# Mutating a Minibinder Against a NifU Family Protein

The target is a NifU family protein from Bacillota.

Target sequence: MDELNESTIKLIKETLDKIRPFIQRDGGDVVFDSYEDGVVYVEVLGACVGCGLIENTLYDGVETILMEEVPGIIAVRLKEDKEKMKAELQKIKKENEKNQDK

Starting binder sequence: SMLERMLRIVIKLIRILIRILQIVNRIIRRLRERARRASGRERRRIEREIREYRKIRRALIDSIEKLLFIKKALEILIEQERRQ

Computed backbone of the complex, before any changes:
Amino acid sequence: MDELNESTIKLIKETLDKIRPFIQRDGGDVVFDSYEDGVVYVEVLGACVGCGLIENTLYDGVETILMEEVPGIIAVRLKEDKEKMKAELQKIKKENEKNQDK
Amino acid sequence: SMLERMLRIVIKLIRILIRILQIVNRIIRRLRERARRASGRERRRIEREIREYRKIRRALIDSIEKLLFIKKALEILIEQERRQ
Repeated sequence: MDELNESTIKLIKETLDKIRPFIQRDGGDVVFDSYEDGVVYVEVLGACVGCGLIENTLYDGVETILMEEVPGIIAVRLKEDKEKMKAELQKIKKENEKNQDK
Repeated sequence: SMLERMLRIVIKLIRILIRILQIVNRIIRRLRERARRASGRERRRIEREIREYRKIRRALIDSIEKLLFIKKALEILIEQERRQ
């Protein structure tokens, strides 16, 4: 039953490939990482995370194009954001385990 | 349980917000199509309207993501509760 997920991921990758030349011209790249809960996670290469690629191109450009081309896309975020989210969830898990021992 | 009730509420809220997001995306698409056919003052007016809907969309996406995080946290807490 992952057939829809596989075709969605294929379309995401195809759409990103259309965008990549514009990003590569500026010395960077964007690589698909994962797709979860309607959120596309990408890795940005060659460019710093805090430069214009993150602030304007990723959120206003890439996100908008993916939403228009791929059904079900909610947002585009960095792989780093997913990892930070996982770390925060792990903190919650550990804090709750400590409280259960009381 | 309280956690399971909270999870069901969060899931329902996520579904509602995603439906609203889909509506906002369609509105923005329609406005873009109109802007392509418009010129001068009319085009600038439509483009301002698009910017306003993009602000709404961004706030909506932020809310959905926060709810997705809360959902994941609740799932962890429910699993730990069930292990007792």

Both the structures and the verdicts on binding below are computed, not measured.

## K72Q

The starting design is the current lead. Its K72, on helix 2 of the binder, forms a salt bridge with the target's D37 and packs against the target's M85 and L89. The mutation replaces this charged side chain with a neutral, shorter one.

Against the current lead, K72Q likely loses on binding, so the lead stays as it is. Q72 still hydrogen-bonds to D37 and touches L89, but its contact with M85 is gone. The probable reason is charge: glutamine cannot form a salt bridge with an acidic residue.

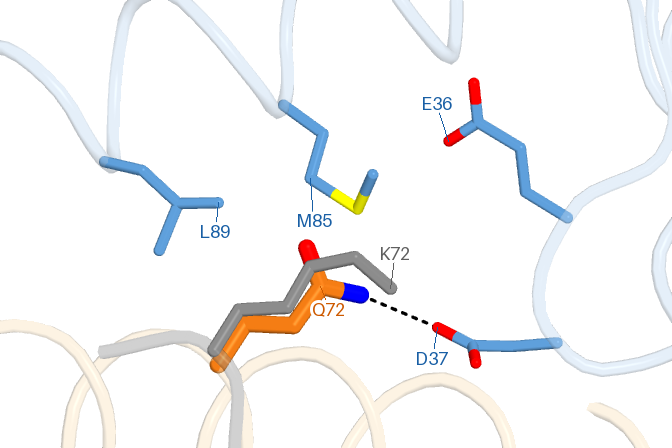
Close-up of K72Q, with the old side chain in gray, the new one in orange and target residues E36, D37, M85 and L89 in blue. Here and below, any dashes link polar atoms that lie close in one sampled model; some don't hold up in repeat predictions, and the text doesn't count them.

## F69H

F69 is also on helix 2 of the binder, where it packs against the target's M85, E88, L89 and I92. Histidine keeps an aromatic ring but makes it smaller and more polar.

Binding to the target is what is examined for the F69H mutant, and the predicted result is a large loss relative to the current lead, which is kept. H69 still reaches M85, E88 and L89, but not I92. Elsewhere, the binder's R58 gains a salt bridge with the target's E63 while sitting close to the like-charged R77. A polar ring is probably a poor match for the nonpolar side chains of M85 and L89.

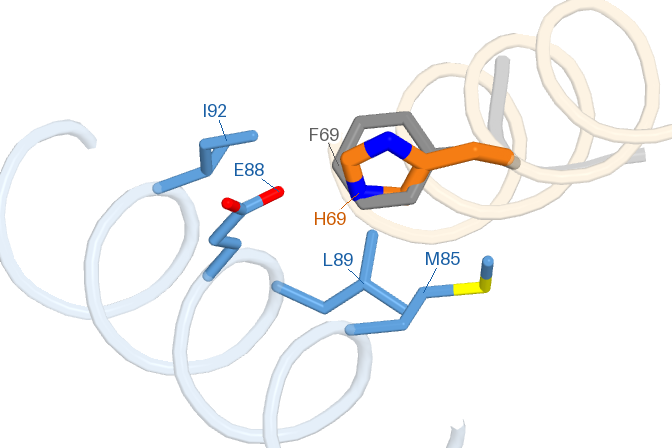
Close-up of F69H beside target residues M85, E88, L89 and I92.

## L77W

L77, near the end of the binder's helix 2, packs against the target's N96. Tryptophan is also largely nonpolar, but far bulkier.

The L77W mutant binds the target worse, probably, and is not carried forward. W77 packs against the target's I92 instead of N96. Further along the binder, R57 loses its hydrogen bond to the target's T64, and R58 swaps its salt bridge with D60 for packing on Y59. The extra bulk may be hard to fit without disturbing these other contacts.

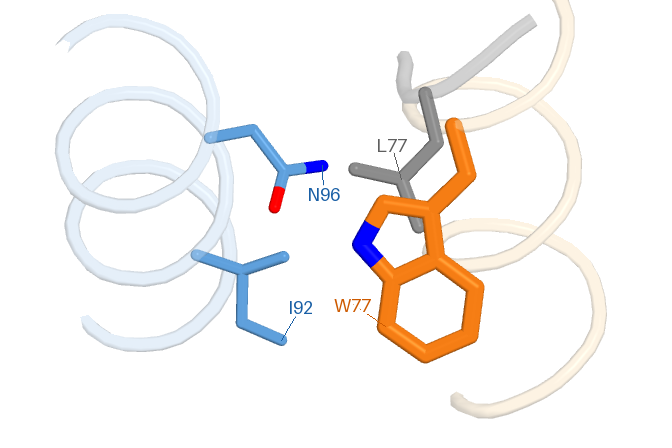
Close-up of L77W beside target residues I92 and N96.

## R29A, K72R, Q80Y and Q84N

This mutant carries four mutations. R29, on helix 1, has no steady target contact. K72 has the D37 salt bridge and the packing on M85 and L89 already described. Q80, on helix 2, hydrogen-bonds through its side chain to the backbone of the target's K93 and to N96 and E97, and it packs on N96. Q84, in the loop at the binder's end, packs on Q100.

Change: R29A, K72R, Q80Y and Q84N. Predicted effect on the binder's hold on the target: much looser. The current lead is unchanged. R72 keeps only the packing on L89, Y80 packs on E97 and Q100 without the former hydrogen bonds, and N84 and A29 make no steady contact. The binder's R58, D62 and E65 also lose contacts with the target. The lost polar contacts probably matter, but the mutations came together, so none can be singled out.

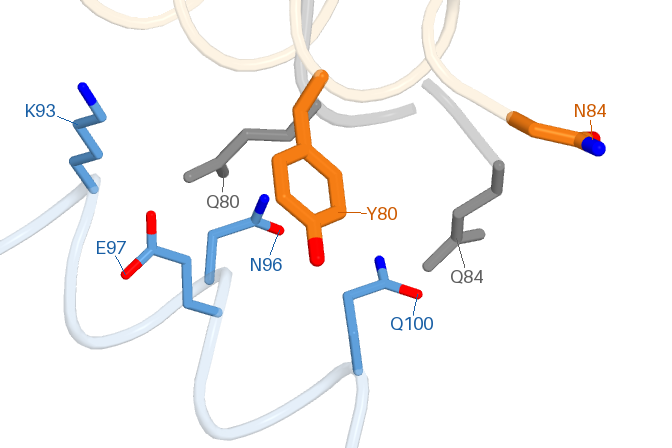
Close-up of Q80Y and Q84N beside target residues K93, N96, E97 and Q100.

## Q84H

Here the binder's Q84, which packs on the target's Q100, changes alone. Histidine is still polar, but has a ring.

Against the current lead, Q84H likely ties on binding, and the lead is retained. H84 still packs on Q100, which may be why the swap is tolerated. The model also loses the hydrogen bond from R57 to T64 and the salt bridges from R58 to D60 and from D62 to R77. The contacts do not explain why those losses carry no predicted cost.

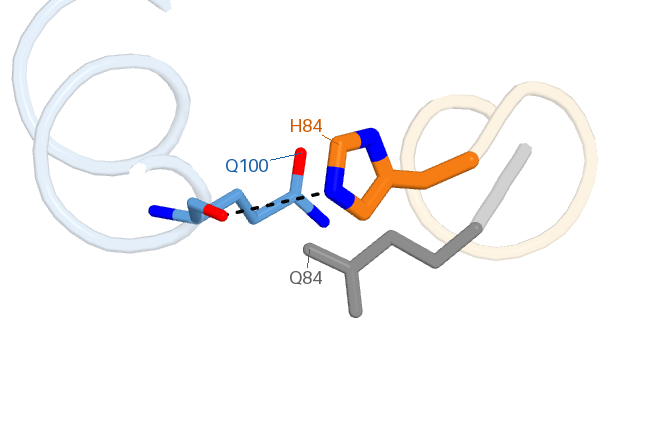
Close-up of Q84H beside target residue Q100.

## N25Q, R29E, F69Q and I76L

Two of these mutations are on helix 1 of the binder: N25 makes only slight contact with the target's M67, and R29 makes none that is steady. The other two are on helix 2: F69 packs on M85, E88, L89 and I92, and I76 packs on L89 and K93.

Binding to the target is what is examined for this mutant, and the predicted result is a large loss relative to the current lead, which stands. The model finds no dependable placement for the mutant on the target, so there are no new contacts to read. Putting polar glutamine where F69 met nonpolar residues is a plausible cause, but the other mutations cannot be ruled out.

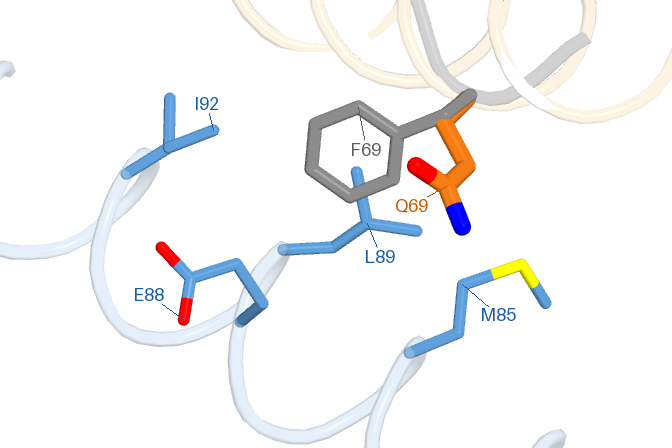
Close-up of F69Q, laid onto the earlier design's pose, beside target residues M85, E88, L89 and I92.

## I61T, E65R, F69V and Q80K

All four positions are on the binder's helix 2. I61 lightly touches the target's E63, M67, I74, A75 and R77. E65 packs on R77 and forms a salt bridge with it. F69 and Q80 have the contacts described above.

This mutant binds the target far worse, probably, and the current lead remains. Again the model offers no reliable pose, so the new side chains have no contacts to interpret. E65R would put a positive charge where a negative one met the target's R77, and Q80K would put one near K93. Repulsion is therefore a reasonable suspicion, though this mutant cannot show which mutation does the harm.

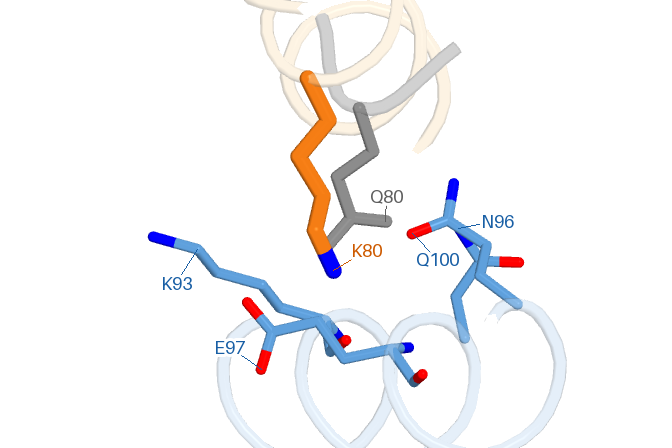
Close-up of Q80K, laid onto the earlier design's pose, beside target residues K93, N96, E97 and Q100.

## I61T

I61T now appears alone, replacing the isoleucine's light contacts with a smaller side chain that carries a hydroxyl.

Change: I61T. Predicted effect on the binder's hold on the target: neither tighter nor looser. The lead does not change. T61 forms a hydrogen bond with the target's R77, while the binder's R58 loses its salt bridge with D60. The new polar contact may offset what is lost.

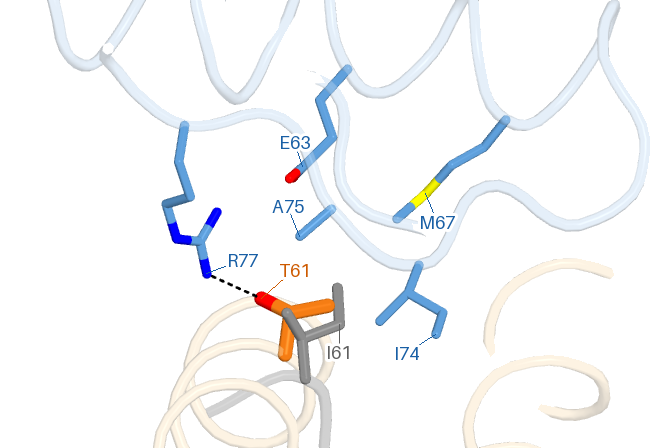
Close-up of I61T beside target residues E63, M67, I74, A75 and R77.

## E65V

E65 packs on the target's R77 and forms a salt bridge with it. Valine is smaller and uncharged, so that salt bridge has to go.

Against the current lead, E65V likely wins on binding, and it becomes the new lead. V65 only grazes the target's A75 and R77. Around it, the binder's I61 now packs on A75 and R58 packs on Y59, although R58 also sits close to the like-charged R77. A nonpolar side chain may simply suit the surroundings of A75 better than a charged one.

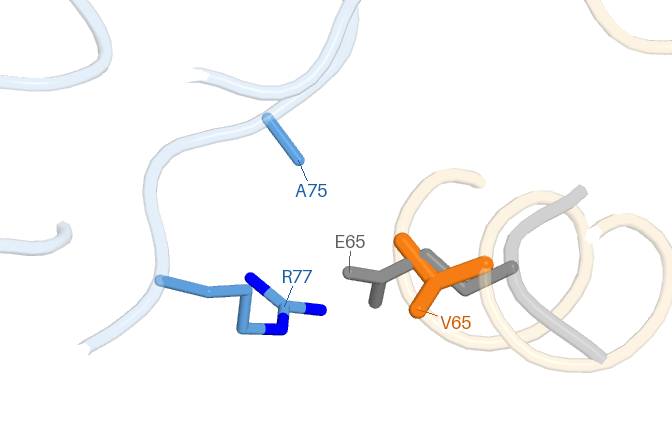
Close-up of E65V beside target residues A75 and R77.

## I76Y

In the E65V lead, the binder's I76 packs on the target's L89 and K93. Tyrosine brings a larger, aromatic side chain with a hydroxyl.

Binding to the target is what is examined for the I76Y mutant, and the predicted result is a loss relative to the current lead, so E65V stays in front. Y76 packs on K93 and N96 and hydrogen-bonds to N96, but no longer packs on L89. K72 loses its salt bridge with D37 and its packing on L89, and Q80 loses its hydrogen bond to the backbone of K93. The added hydrogen bond probably does not repay these losses.

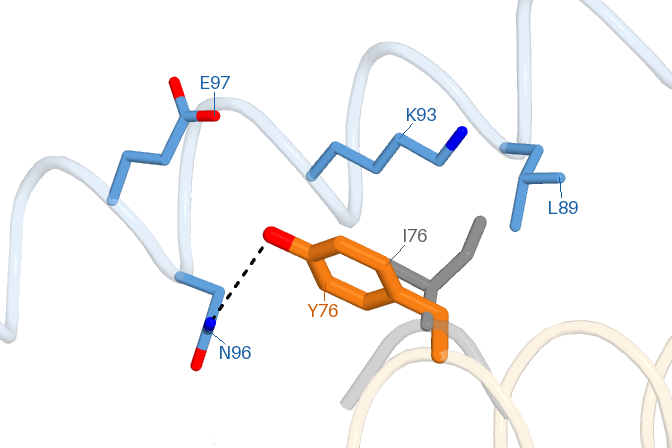
Close-up of I76Y beside target residues L89, K93, N96 and E97.

## R54F, I61T, K66M and F69V

These mutations are all on the binder's helix 2. R54 and K66 have no steady target contact. I61 packs on M67 and A75, and F69 packs on M85, E88, L89 and I92.

This mutant binds the target better, probably, and all four mutations join E65V in the new lead. F54 packs on the target's D60. T61 packs on A75 and hydrogen-bonds to R77. V69 keeps only M85, and M66 still touches nothing steadily. On helix 1, L21 adds packing on M67. The new contacts of F54 and T61 may help, but the gain belongs to the set, not to any one mutation.

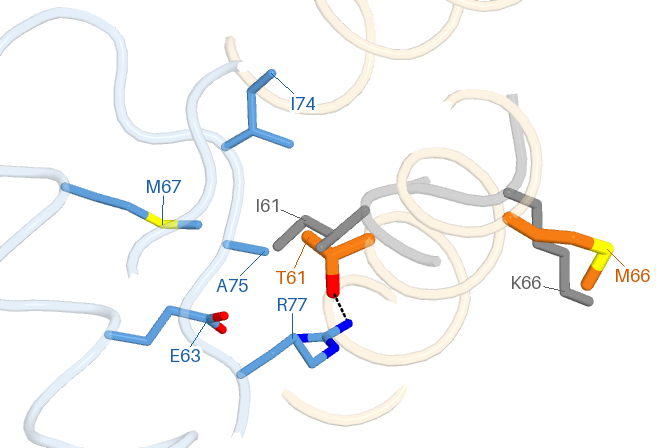
Close-up of I61T and K66M beside target residues E63, M67, I74, A75 and R77.

## K12R

K12, on the binder's helix 1, has no steady target contact. Arginine preserves its positive charge.

Change: K12R. Predicted effect on the binder's hold on the target: neither tighter nor looser. The lead is kept. R12 makes no steady contact either, which fits a position that takes no direct part in binding.

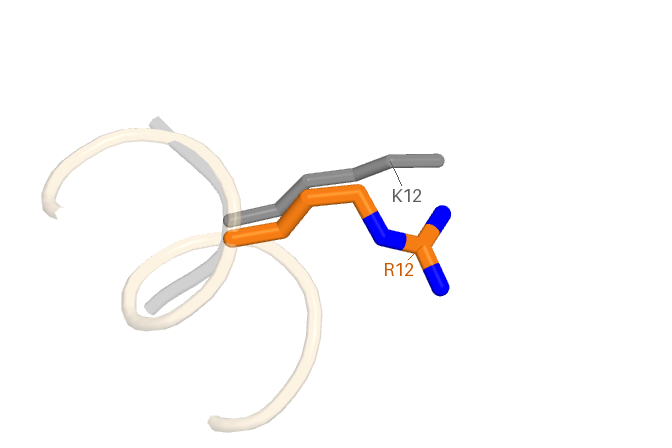
Close-up of K12R, with no target residue near enough to be drawn.

## V10T

V10, also on helix 1, has no steady contact with the target. Threonine is similar in size but more polar.

Against the current lead, V10T likely ties on binding, and the lead is unchanged. T10 touches the target no more than V10 did, so the interface has little reason to respond.

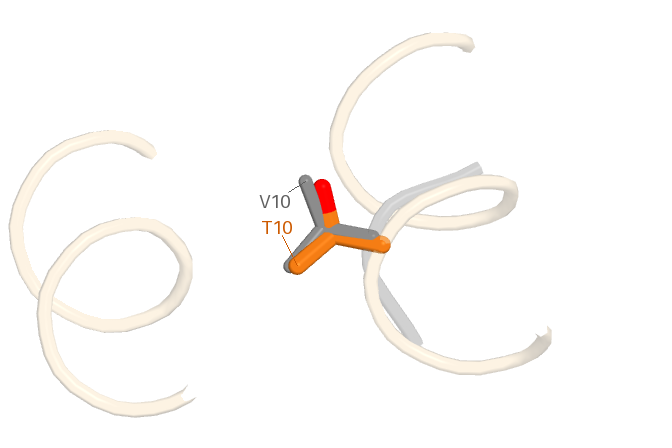
Close-up of V10T, with no target residue near enough to be drawn.

## I18V, R34E, F54Y and V69F

On helix 1, I18 packs on the target's I74 and R34 has no steady contact. On helix 2, F54 packs on D60 and V69 on M85.

Binding to the target is what is examined for this mutant, and the predicted result is parity with the current lead, which is retained. V18 still packs on I74, Y54 still packs on D60, and E34 makes no steady contact. F69 regains E88, L89 and I92 alongside M85, yet no overall gain is predicted. Since the nonpolar or aromatic character of the contacting residues is largely preserved, a tie is reasonable, though opposing effects could be hidden in the set.

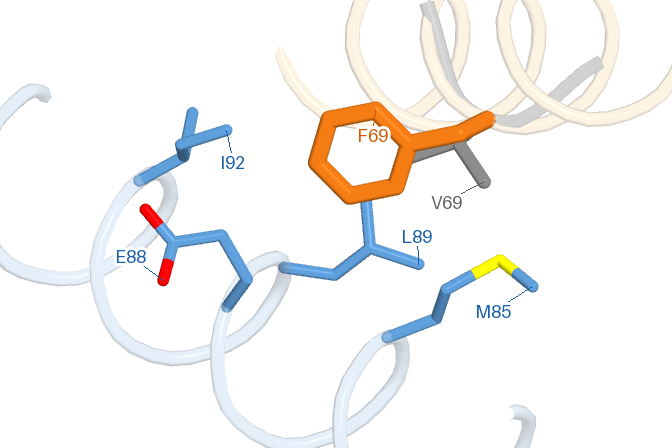
Close-up of V69F beside target residues M85, E88, L89 and I92.

## F54E, R58S, I76F and Q84E

Each of these binder residues touches the target: F54 packs on D60, R58 on Y59, I76 on L89 and K93, and Q84 on Q100.

This mutant binds the target far worse, probably, and is set aside. E54 and S58 make no steady contact, F76 keeps K93 but not L89, and E84 only brushes Q100. L21 also loses M67, and Q80 loses its hydrogen bond to the backbone of K93. E54 would bring a negative charge towards acidic D60, a likely problem, but the shares of the four mutations cannot be separated.

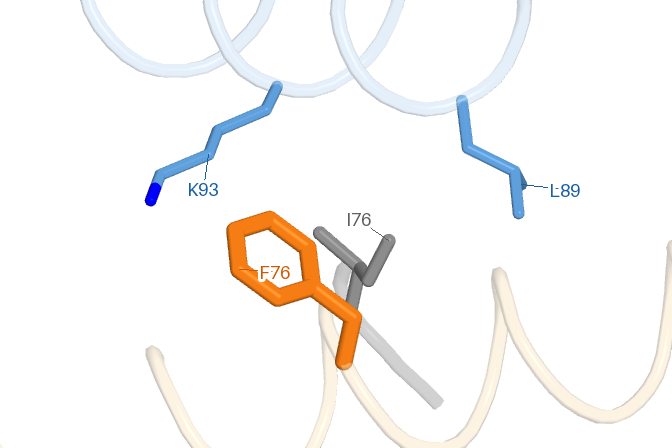
Close-up of I76F beside target residues L89 and K93.

## E47N

E47, on helix 2, has no steady target contact. Asparagine removes its negative charge.

Change: E47N. Predicted effect on the binder's hold on the target: neither tighter nor looser. The lead stays. N47 also makes no steady contact, so the lost charge probably has nothing nearby on the target to affect.

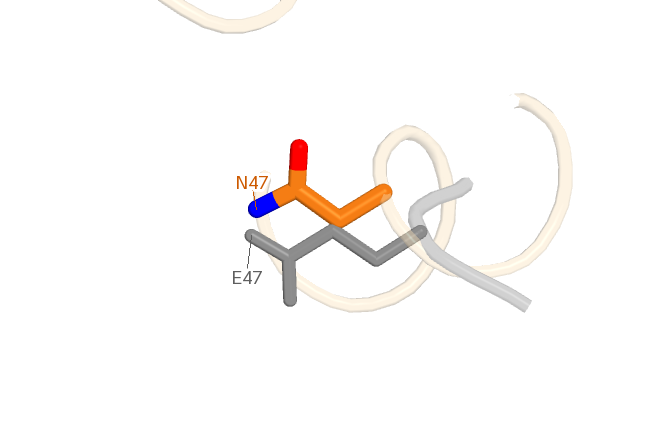
Close-up of E47N, with no target residue near enough to be drawn.

## E52R

E52, another helix 2 residue without a steady target contact, has its charge reversed by arginine.

Against the current lead, E52R likely ties on binding, and the lead is kept. R52 gains no steady contact. Even a reversed charge seems to matter little here, probably because the side chain does not engage the target.

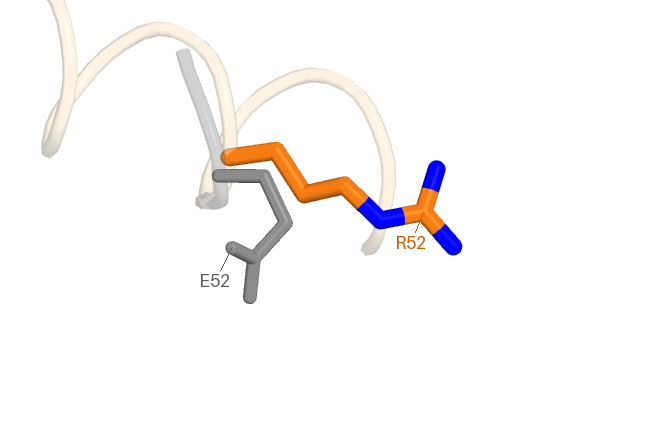
Close-up of E52R, with no target residue near enough to be drawn.

## I18V

I18V is now tested alone. I18, on helix 1, packs on the target's I74, and valine is a slightly smaller nonpolar side chain.

The I18V mutant binds the target about equally, probably, so it does not replace the lead. V18 still packs on I74, and that preserved nonpolar contact likely explains the tie.

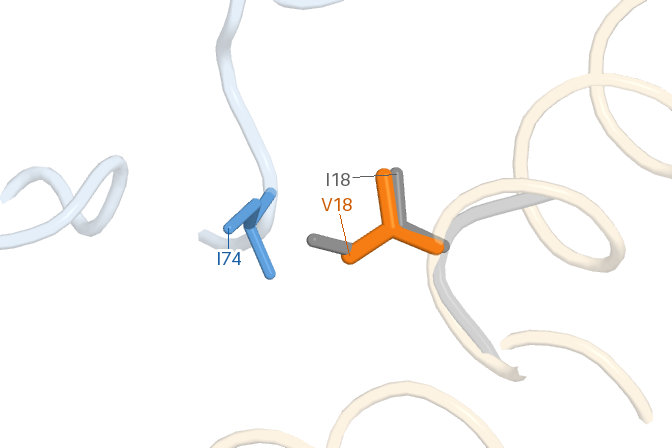
Close-up of I18V beside target residue I74.

## The final design

The best design is the starting binder with R54F, I61T, E65V, K66M and F69V. It is predicted to bind far better than the start.

Final binder sequence: SMLERMLRIVIKLIRILIRILQIVNRIIRRLRERARRASGRERRRIEREIREYFKIRRALTDSIVMLLVIKKALEILIEQERRQ

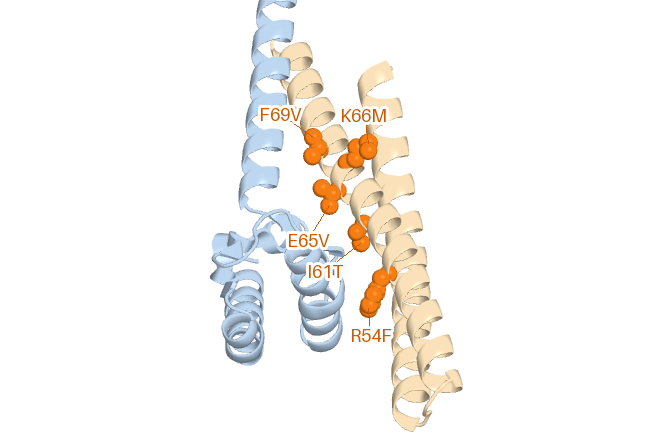
The whole final complex, with the target in pale blue, the binder in pale orange and the side chains that differ from the start as orange spheres.

## What this target wants from a binder

The predictions favor a mostly nonpolar core on the binder, framed by well-placed polar and charged contacts. At position 18, isoleucine or valine can pack on the target's I74. Position 69 faces M85 and its neighbors and favors a nonpolar side chain: phenylalanine and valine both appear in strong designs, while histidine alone is much worse. Position 76 favors isoleucine, which packs on L89 and K93. Tyrosine alone is worse there, and phenylalanine loses L89 within a failed set. At 77, leucine is preferred to tryptophan.

Near the target's R77, valine at 65 is favored over glutamate, even at the cost of a salt bridge. Threonine at 61 can hydrogen-bond to R77, but alone it only ties. The binder's D62 still supplies a negative charge to R77.

Lysine suits position 72, where it can pair with the target's acidic E36 and D37; glutamine is worse. Q80 is worth keeping for its hydrogen bonds to N96 and the backbone of K93, though its replacements were tried only within failed sets. At 84, glutamine and histidine both pack on Q100. At 54, an aromatic residue can pack on D60, while glutamate is a doubtful choice there.

What to avoid, then, is polarity against M85 and L89, excess bulk at 77, and, more tentatively, positive charge facing R77 or K93. Mutations at 10, 12, 47 and 52, which do not touch the target, are predicted to change little.